A minibinder against an expressed protein from Pelagomonadales

The target, an expressed protein from Pelagomonadales or possibly one domain of it: MYHLDDDNRYIMVMGVGPEGSDGNYTSFAPFQIPIEYDYDVLDLKHIIQAQLGFDPDDINLRCAGDFRPDESKMGPIFGRWFKEGWHMQASVYPKGWKSALEKWREENSK

The starting binder, 89 residues long: SKKLKRLRKKMIKIILKKAEEMASGLFRKPFIIEMLYVVEEIIDKLEEKGEDDFDEEEVLKKFEKKIEENYEDYKEMEKIYLKQEKKLQ

Computed backbone of the complex, before any changes:
């Protein structure tokens, strides 16, 4: 059993993709991406595109509780969790996703 | 600080109580993990200011809004997965 260098970092990609041919959002099997401290969200989107075929312009990523802009970096997003090598995850959402809270807010806004 | 430790415990209890409401458990652990990042970020920012003079109720109110938004999104995602899983049987 090799003792690997603890500097390697990974992120689990999960979530839902854009609508498929049946008009429903697409599920996919979660997978890991190796990442670097200075990778940004757009880098992740390009890797997701290579794996799943989703256009980066058709998805948003939620990391550490918030949707993150394309220029956000993995290291700053996850902070000491990145530095310590803890479990990290990014959730894919289709562009135009409306949360149940947003739907409620729109129906009940003043 | 003692105030910050109490706050952290309260936020974690809220996360765990909310996680118990998830029916299938498929996204329960990812939801808990996602919210733990939020807790640690909140605690870290309060520690950075170096003060115990924060409005605990205001912090908890903002946290509860964040948790509800994430919870509802995770619940909807879970429904999509379960629906598609049944179709593939």
């Amino acid at each position: 059993m090799y003792h690997l260098d603890d500097d390697n970092r990974y992120i689990m990609v999960m979530g839902v993709g854009p609508e498929g041919s049946d008009g429903n959002y697409t599920s996919f099997a979660p997978f890991q991406i190796p990442i670097e401290y200075d990778y940004d969200v757009l880098d992740l989107k390009h890797i997701i595109q290579a794996q799943l075929g989703f256009d980066p312009d058709d998805i948003n990523l939620r990391c550490a509780g918030d949707f993150r802009p394309d220029e956000s970096k993995m290291g700053p997003i996850f902070g000491r969790w990145f530095k310590e090598g803890w479990h990290m995850q990014a959730s894919v959402y289709p562009k135009g996703w409306k949360s149940a809270l947003e739907k409620w807010r729109e129906e009940n806004s003043k | 600080s003692k105030k910050l430790k109490r706050l952290r415990k309260k936020m974690i209890k809220i996360i765990l109580k909310k996680a118990e409401e998830m029916a299938s458990g498929l996204f329960r652990k990812p939801f808990i993990i996602e919210m733990l990042y939020v807790v640690e970020e909140i605690i870290d920012k309060l520690e950075e200011k170096g003060e115990d003079d924060f409005d605990e109720e205001e912090v908890l109110k903002k946290f509860e809004k964040k948790i509800e938004e994430n919870y509802e999104d995770y619940k909807e995602m879970e429904k999509i997965y379960l629906k598609q899983e049944k179709k593939l049987q």

The binder met the target mainly through its second and third helices. The second lay across target Ala64 and Gly65 and an aromatic patch around Phe78, Trp81 and His87. The third ran from target Asp66 and Arg62, past Tyr93 and Trp97, to Gly15, Val16 and Ser27.

Structures and outcomes alike were computed, so every change in binding here is a prediction rather than a measurement. All swaps were in the binder, and each variant was built on and compared with the current lead, initially the starting design.

1. The first variant had glutamate in place of Met77, and the predicted effect was strongly negative. Methionine had rested against target Gly15, Val16 and Tyr93. Glutamate formed hydrogen bonds to Tyr93 and the Gly15 backbone, but binder Tyr81 lost its backbone bonds to target Gly15 and Phe28. The new bonds probably could not pay for burying a charge and disturbing that neighbour.

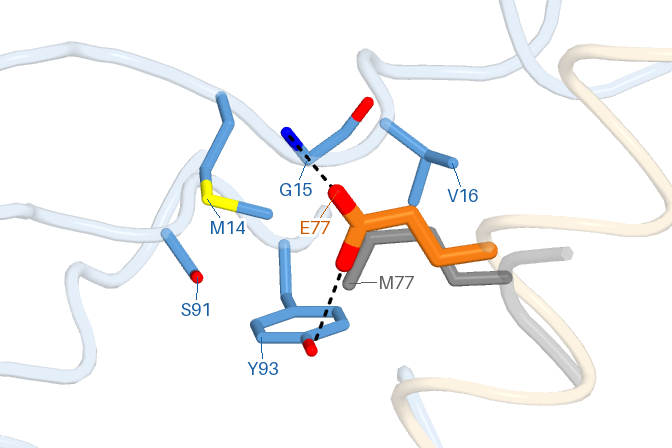
Glutamate in place of binder Met77, with the old side chain gray, the new one orange and target residues, including Gly15, Val16 and Tyr93, blue. These views use one predicted model apiece and draw its polar contacts as dashes; the description keeps to bonds found in a majority of the models.

2. Phenylalanine in place of Tyr37, together with glutamine in place of Met77, had a negative predicted effect. Phenylalanine stayed on the target's aromatic patch but lacked the hydroxyl that had bonded to the His87 backbone. Glutamine behaved much like glutamate, and binder Tyr81 again lost its backbone bonds. Either swap could have been responsible.

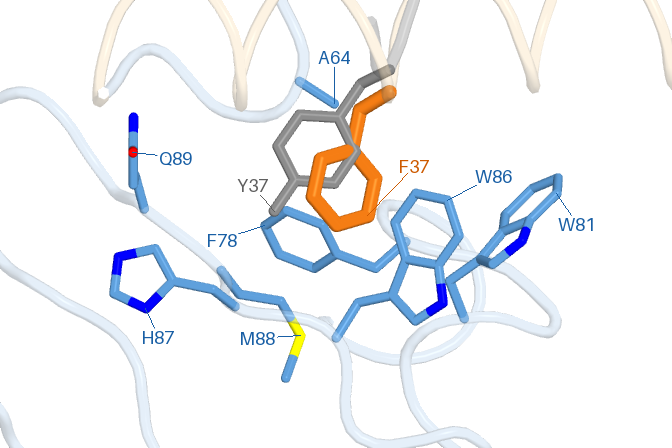
Phenylalanine in place of binder Tyr37, with target Ala64, Phe78, Trp81, Trp86 and His87.

3. With glutamine in place of Glu34 and valine in place of Tyr81, the predicted effect was negative. Glutamine preserved the bonds to the backbone of target Ala64 and Gly65. Valine only grazed target Gly15, Val16 and Ser27, where tyrosine had packed, and made no backbone bonds. Its short reach plausibly hurt, though the swaps were not separated here.

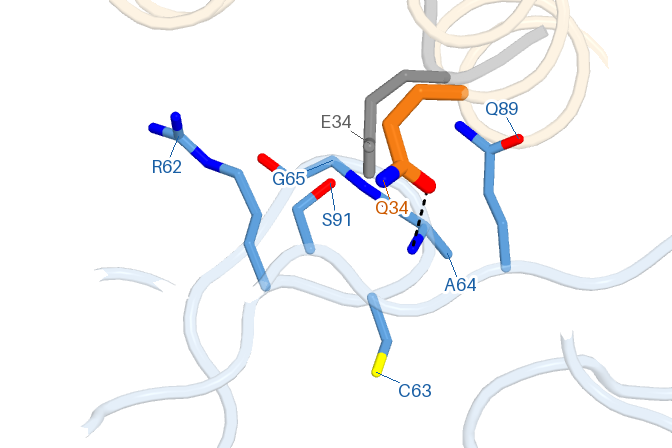
Glutamine in place of binder Glu34, with target Arg62, Ala64, Gly65 and Gln89.

4. Serine went in place of Tyr74, to negative predicted effect. Tyrosine had hydrogen-bonded to target Gln89, whereas serine made no lasting contact. The cost could have come from losing the bond, the bulk of the ring, or both.

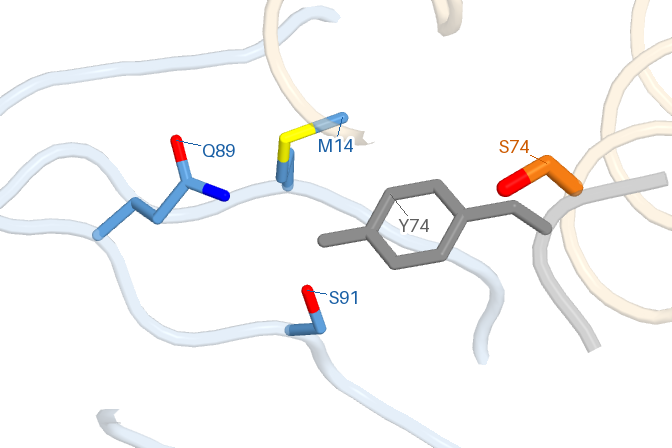
Serine in place of binder Tyr74, with target Met14, Gln89 and Ser91.

5. Glutamine in place of Glu34, this time alone, gave a negative predicted effect. It kept the contacts with target Ala64 and Gly65 and even added a hydrogen bond to Ser91, so the contacts did not explain the result. The acid's charge may have mattered, with target Arg62 nearby.

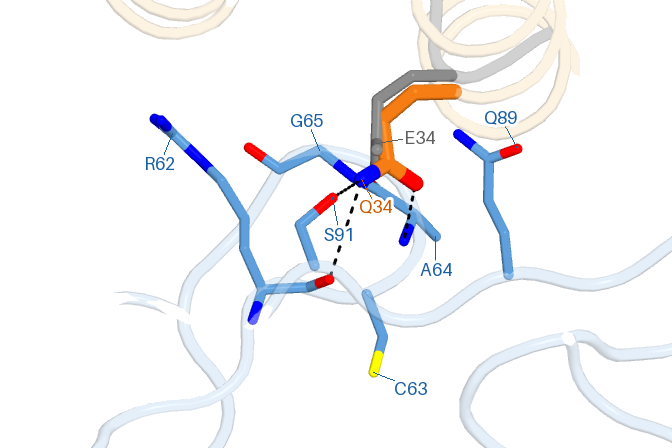
Glutamine in place of binder Glu34, with target Arg62, Ala64, Gly65 and Ser91.

6. This variant combined leucine in place of Ile33 with asparagine in place of Asp73. Its predicted effect was large and negative. Leucine lay against target His87 just as isoleucine had. Asparagine kept the hydrogen bond to target Trp97 but gave up the salt bridge to Arg62 and some packing, making it the likelier cause.

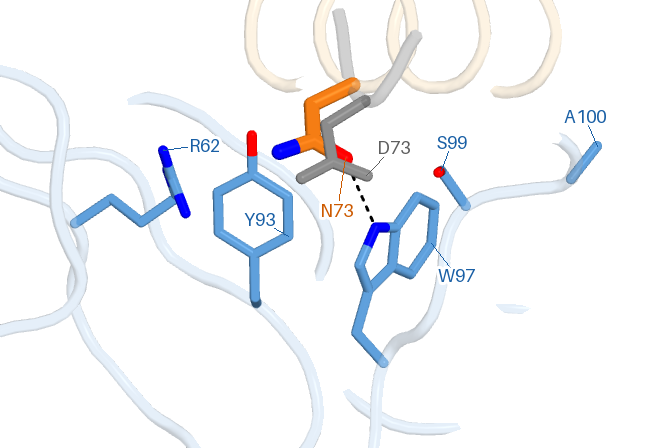
Asparagine in place of binder Asp73, with target Arg62, Tyr93, Trp97 and Ser99.

7. For tyrosine in place of Glu34, the predicted effect was strongly negative. The ring reached target Arg62 and bonded to it, but the bond to the Ala64 backbone went. Binder Asn70 also lost its packing on Arg62 and its bond to the target Gly65 backbone, suggesting that the ring crowded an existing polar network.

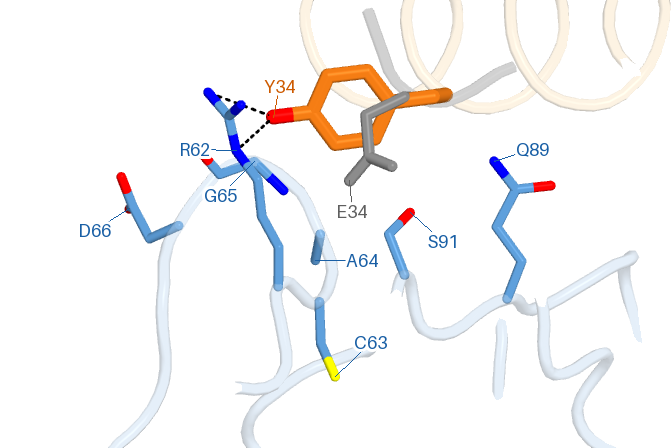
Tyrosine in place of binder Glu34, with target Arg62, Ala64 and Gly65.

8. Tryptophan in place of Asp44 and methionine in place of Asp73 produced a large negative predicted effect. Tryptophan found no stable partner, and target Arg80 lost its salt bridges to binder positions 44 and 40. Methionine packed broadly around target Tyr93 and Trp97, but could neither pair with Arg62 nor bond to Trp97. The added hydrophobic surface apparently did not replace those polar interactions.

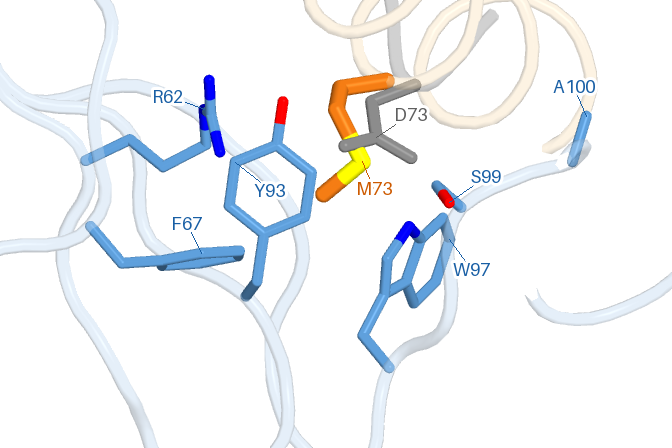
Methionine in place of binder Asp73, with target Arg62, Phe67, Tyr93, Trp97 and Ser99.

9. Next came isoleucine in place of both Glu76 and Gln84, and the predicted effect was negative. Ile76 extended the packing from target Trp97 to Leu101 and Trp104. Ile84 lay against target Tyr25 and Ser27 but could not hydrogen-bond to them as glutamine had, which may have outweighed any gain.

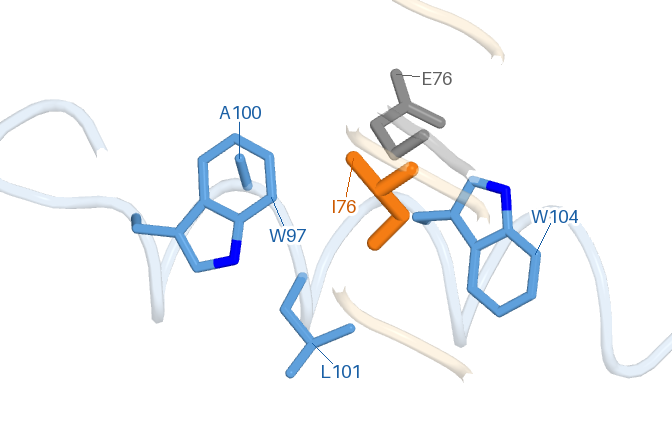
Isoleucine in place of binder Glu76, with target Trp97, Leu101 and Trp104.

10. Glycine in place of Leu36 with leucine in place of Tyr37 was predicted to be about neutral, and the current lead stayed. Position 36 had made no regular contact with the target. Leu37 lost the bond to the target His87 backbone but still covered Ala64, Phe78 and Trp81, hinting that hydrophobic packing was this position's main job.

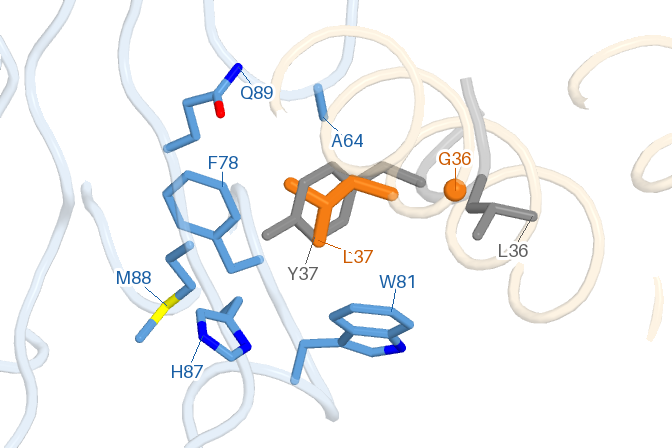
Leucine in place of binder Tyr37 and glycine in place of Leu36, with target Ala64, Phe78, Trp81 and His87.

11. When tryptophan went in place of Met77 and glutamine in place of Lys83, the predicted effect was negative. Lysine had only brushed target Asn24, and glutamine lost that touch. Tryptophan kept methionine's partners and added target Met14, Ser91 and Trp97, yet binder Asn70 lost contacts with target Arg62 and Gly65. The larger ring may have shifted how the helix sat.

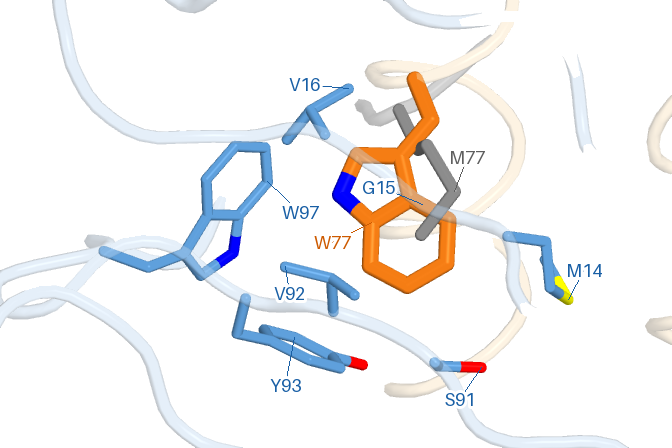
Tryptophan in place of binder Met77, with target Met14, Gly15, Val16, Ser91, Tyr93 and Trp97.

12. Phenylalanine in place of Leu36 left predicted binding essentially unchanged and was not kept. Neither side chain engaged the target consistently, so the ring seemed to have nothing to work on.

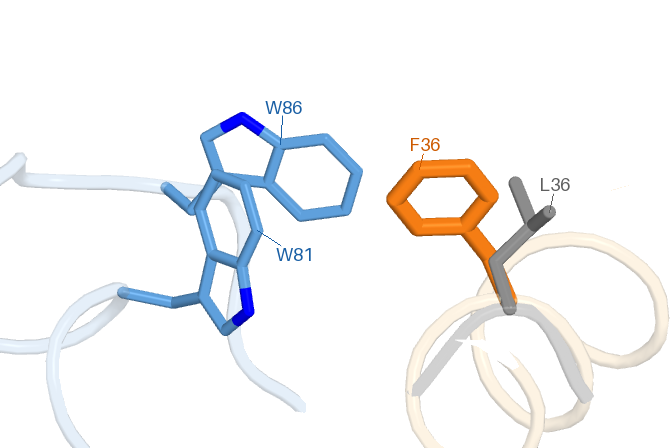
Phenylalanine in place of binder Leu36, with target Trp81 and Trp86.

13. Phenylalanine in place of both Glu41 and Tyr74 had a positive predicted effect, and this variant became the current lead. Glu41 had sat near the like charge of target Asp66. Phe41 removed that pairing and settled against target Ile77, Phe78, Gly79 and Trp81, although binder Glu40 lost its salt bridge to target Arg80. Phe74 gave up the bond to target Gln89 and made only light contact. Position 41 offered the more obvious explanation, but neither swap was tested alone.

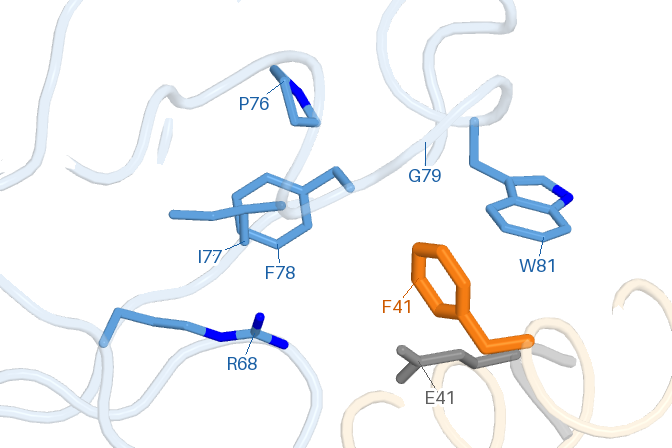
Phenylalanine in place of binder Glu41, with target Ile77, Phe78, Gly79 and Trp81.

14. With phenylalanine in place of Met22, the predicted effect was positive, and the swap joined Phe41 and Phe74 in the current lead. Neither residue at this loop position held a contact with the target, so the interface did not account for the gain. An effect on the binder's own packing was one possibility.

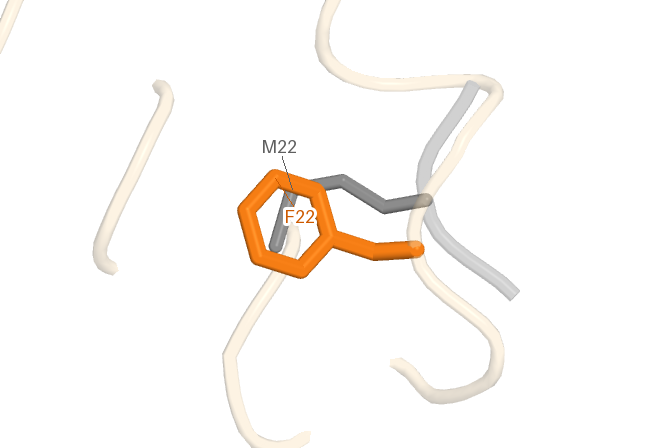
Phenylalanine in place of binder Met22, with no target residue near enough to be drawn.

15. Arginine in place of Lys66 was paired with lysine in place of Glu72, and the predicted effect was strongly negative. Arginine kept the salt bridge to target Asp66 and added a bond to the Gly65 backbone, while lysine leaned on Ala100. Elsewhere, binder Glu34 lost a bond to target Gln89, and binder Tyr37 and Glu40 came away from target Trp86. The local contacts gave no clear reason for so large a loss.

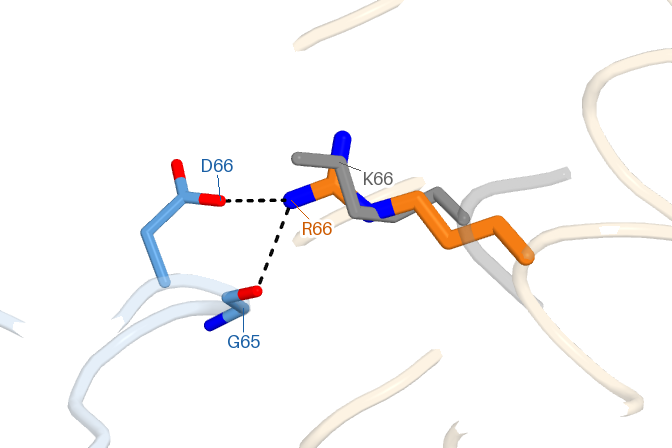
Arginine in place of binder Lys66, with target Gly65 and Asp66.

16. Histidine in place of Glu34 and aspartate in place of Tyr37 proved negative in predicted effect. Histidine lost the bonds to target Gln89 and the Ala64 backbone. Aspartate bonded to target Trp81 and the Gln89 backbone but covered less of the aromatic patch, and binder Phe41 lost contact with target Phe78. A small acid probably suited this hydrophobic surface poorly, though the histidine may have shared the blame.

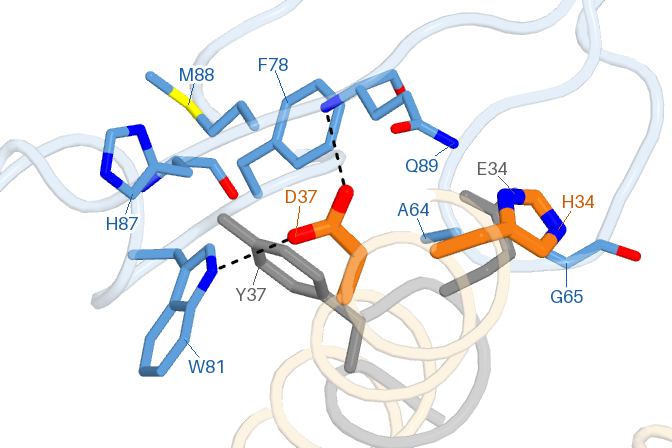
Aspartate in place of binder Tyr37 and histidine in place of Glu34, with target Ala64, Gly65, Phe78, Trp81 and Gln89.

17. Tyrosine in place of Phe41 had no appreciable predicted effect, so phenylalanine remained. Tyrosine still packed on target Trp81 but exchanged the other packing for hydrogen bonds to the backbone of target Pro76, Ile77 and Gly79. It looked like an even trade.

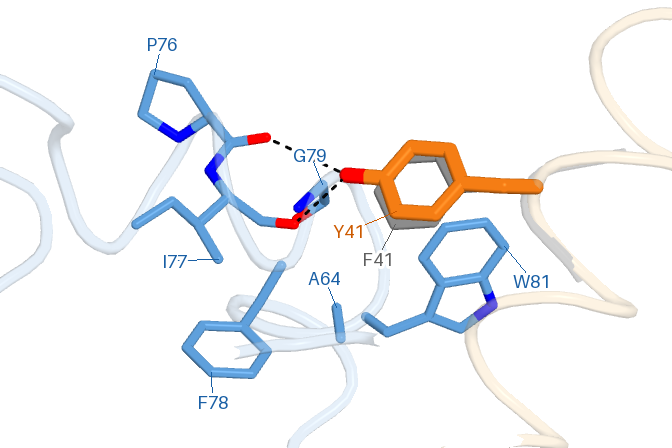
Tyrosine in place of binder Phe41, with target Pro76, Ile77, Gly79 and Trp81.

18. Isoleucine in place of Glu34, along with phenylalanine in place of Lys87, gave a large negative predicted effect. Isoleucine lay on target Ala64 and Gly65 but could not bond to their backbone or to Gln89, and binder Pro30 also lost its backbone bond to target Gln89. Lys87 had hardly touched the target and phenylalanine found no partner, so position 34 was the likelier source.

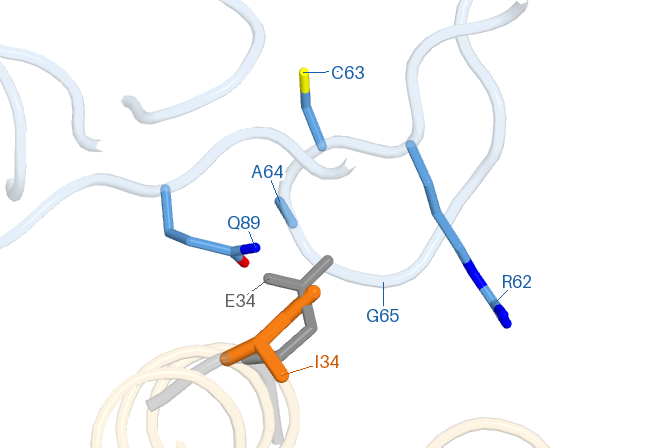
Isoleucine in place of binder Glu34, with target Ala64, Gly65 and Gln89.

19. For lysine in place of Gln84 and glutamine in place of Lys87, the predicted effect was roughly neutral, and neither was kept. Lys84 retained the bond to the target Tyr25 backbone while losing the one to Ser27, and Gln87 lost only a glancing contact with target Asn24. This end of the helix seemed to tolerate polar exchanges.

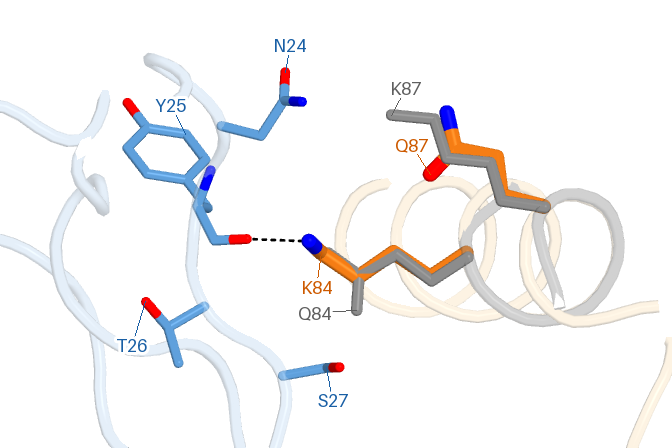
Lysine in place of binder Gln84 and glutamine in place of Lys87, with target Asn24, Tyr25 and Ser27.

The best design overall was variant 14, with phenylalanine in place of Met22, Glu41 and Tyr74. Its predicted effect relative to the start was strongly positive, and its interface was modelled with confidence.

Its sequence: SKKLKRLRKKMIKIILKKAEEFASGLFRKPFIIEMLYVVEFIIDKLEEKGEDDFDEEEVLKKFEKKIEENYEDFKEMEKIYLKQEKKLQ

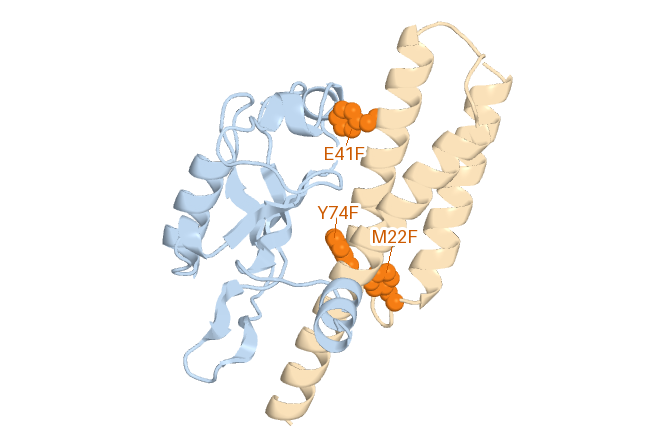
The whole final complex, with the target pale blue, the binder pale orange and the side chains that differ from the start as orange spheres.

For this target, the predictions favor hydrophobic side chains against the patch around its Phe78 and Trp81. That means tyrosine at binder position 37, where leucine was tolerated in one pair, and phenylalanine or tyrosine at 41. On the third helix they favor methionine at 77, against target Gly15, Val16 and Tyr93, and a ring at 74, which finally rested on target Met14. Binder Tyr81 appears worth keeping for its backbone bonds, and phenylalanine at 22 was favored for reasons the contacts left open.

Between these patches, the predictions favor acids: binder Glu34 at the target's Ala64 and Gly65 backbone, and binder Asp73 at target Arg62 and Trp97, although 73 was only changed in pairs. Weaker evidence supports keeping binder Asp44 opposite target Arg80, the original Lys66 and Glu72, and a hydrogen-bond donor at 84. The predictions argue against replacing Glu34, even with glutamine, against a charge at 77 and against shrinking 74 to serine. Extra bulk or new hydrogen bonds were no guarantee of a predicted gain, especially where neighbouring residues lost their contacts.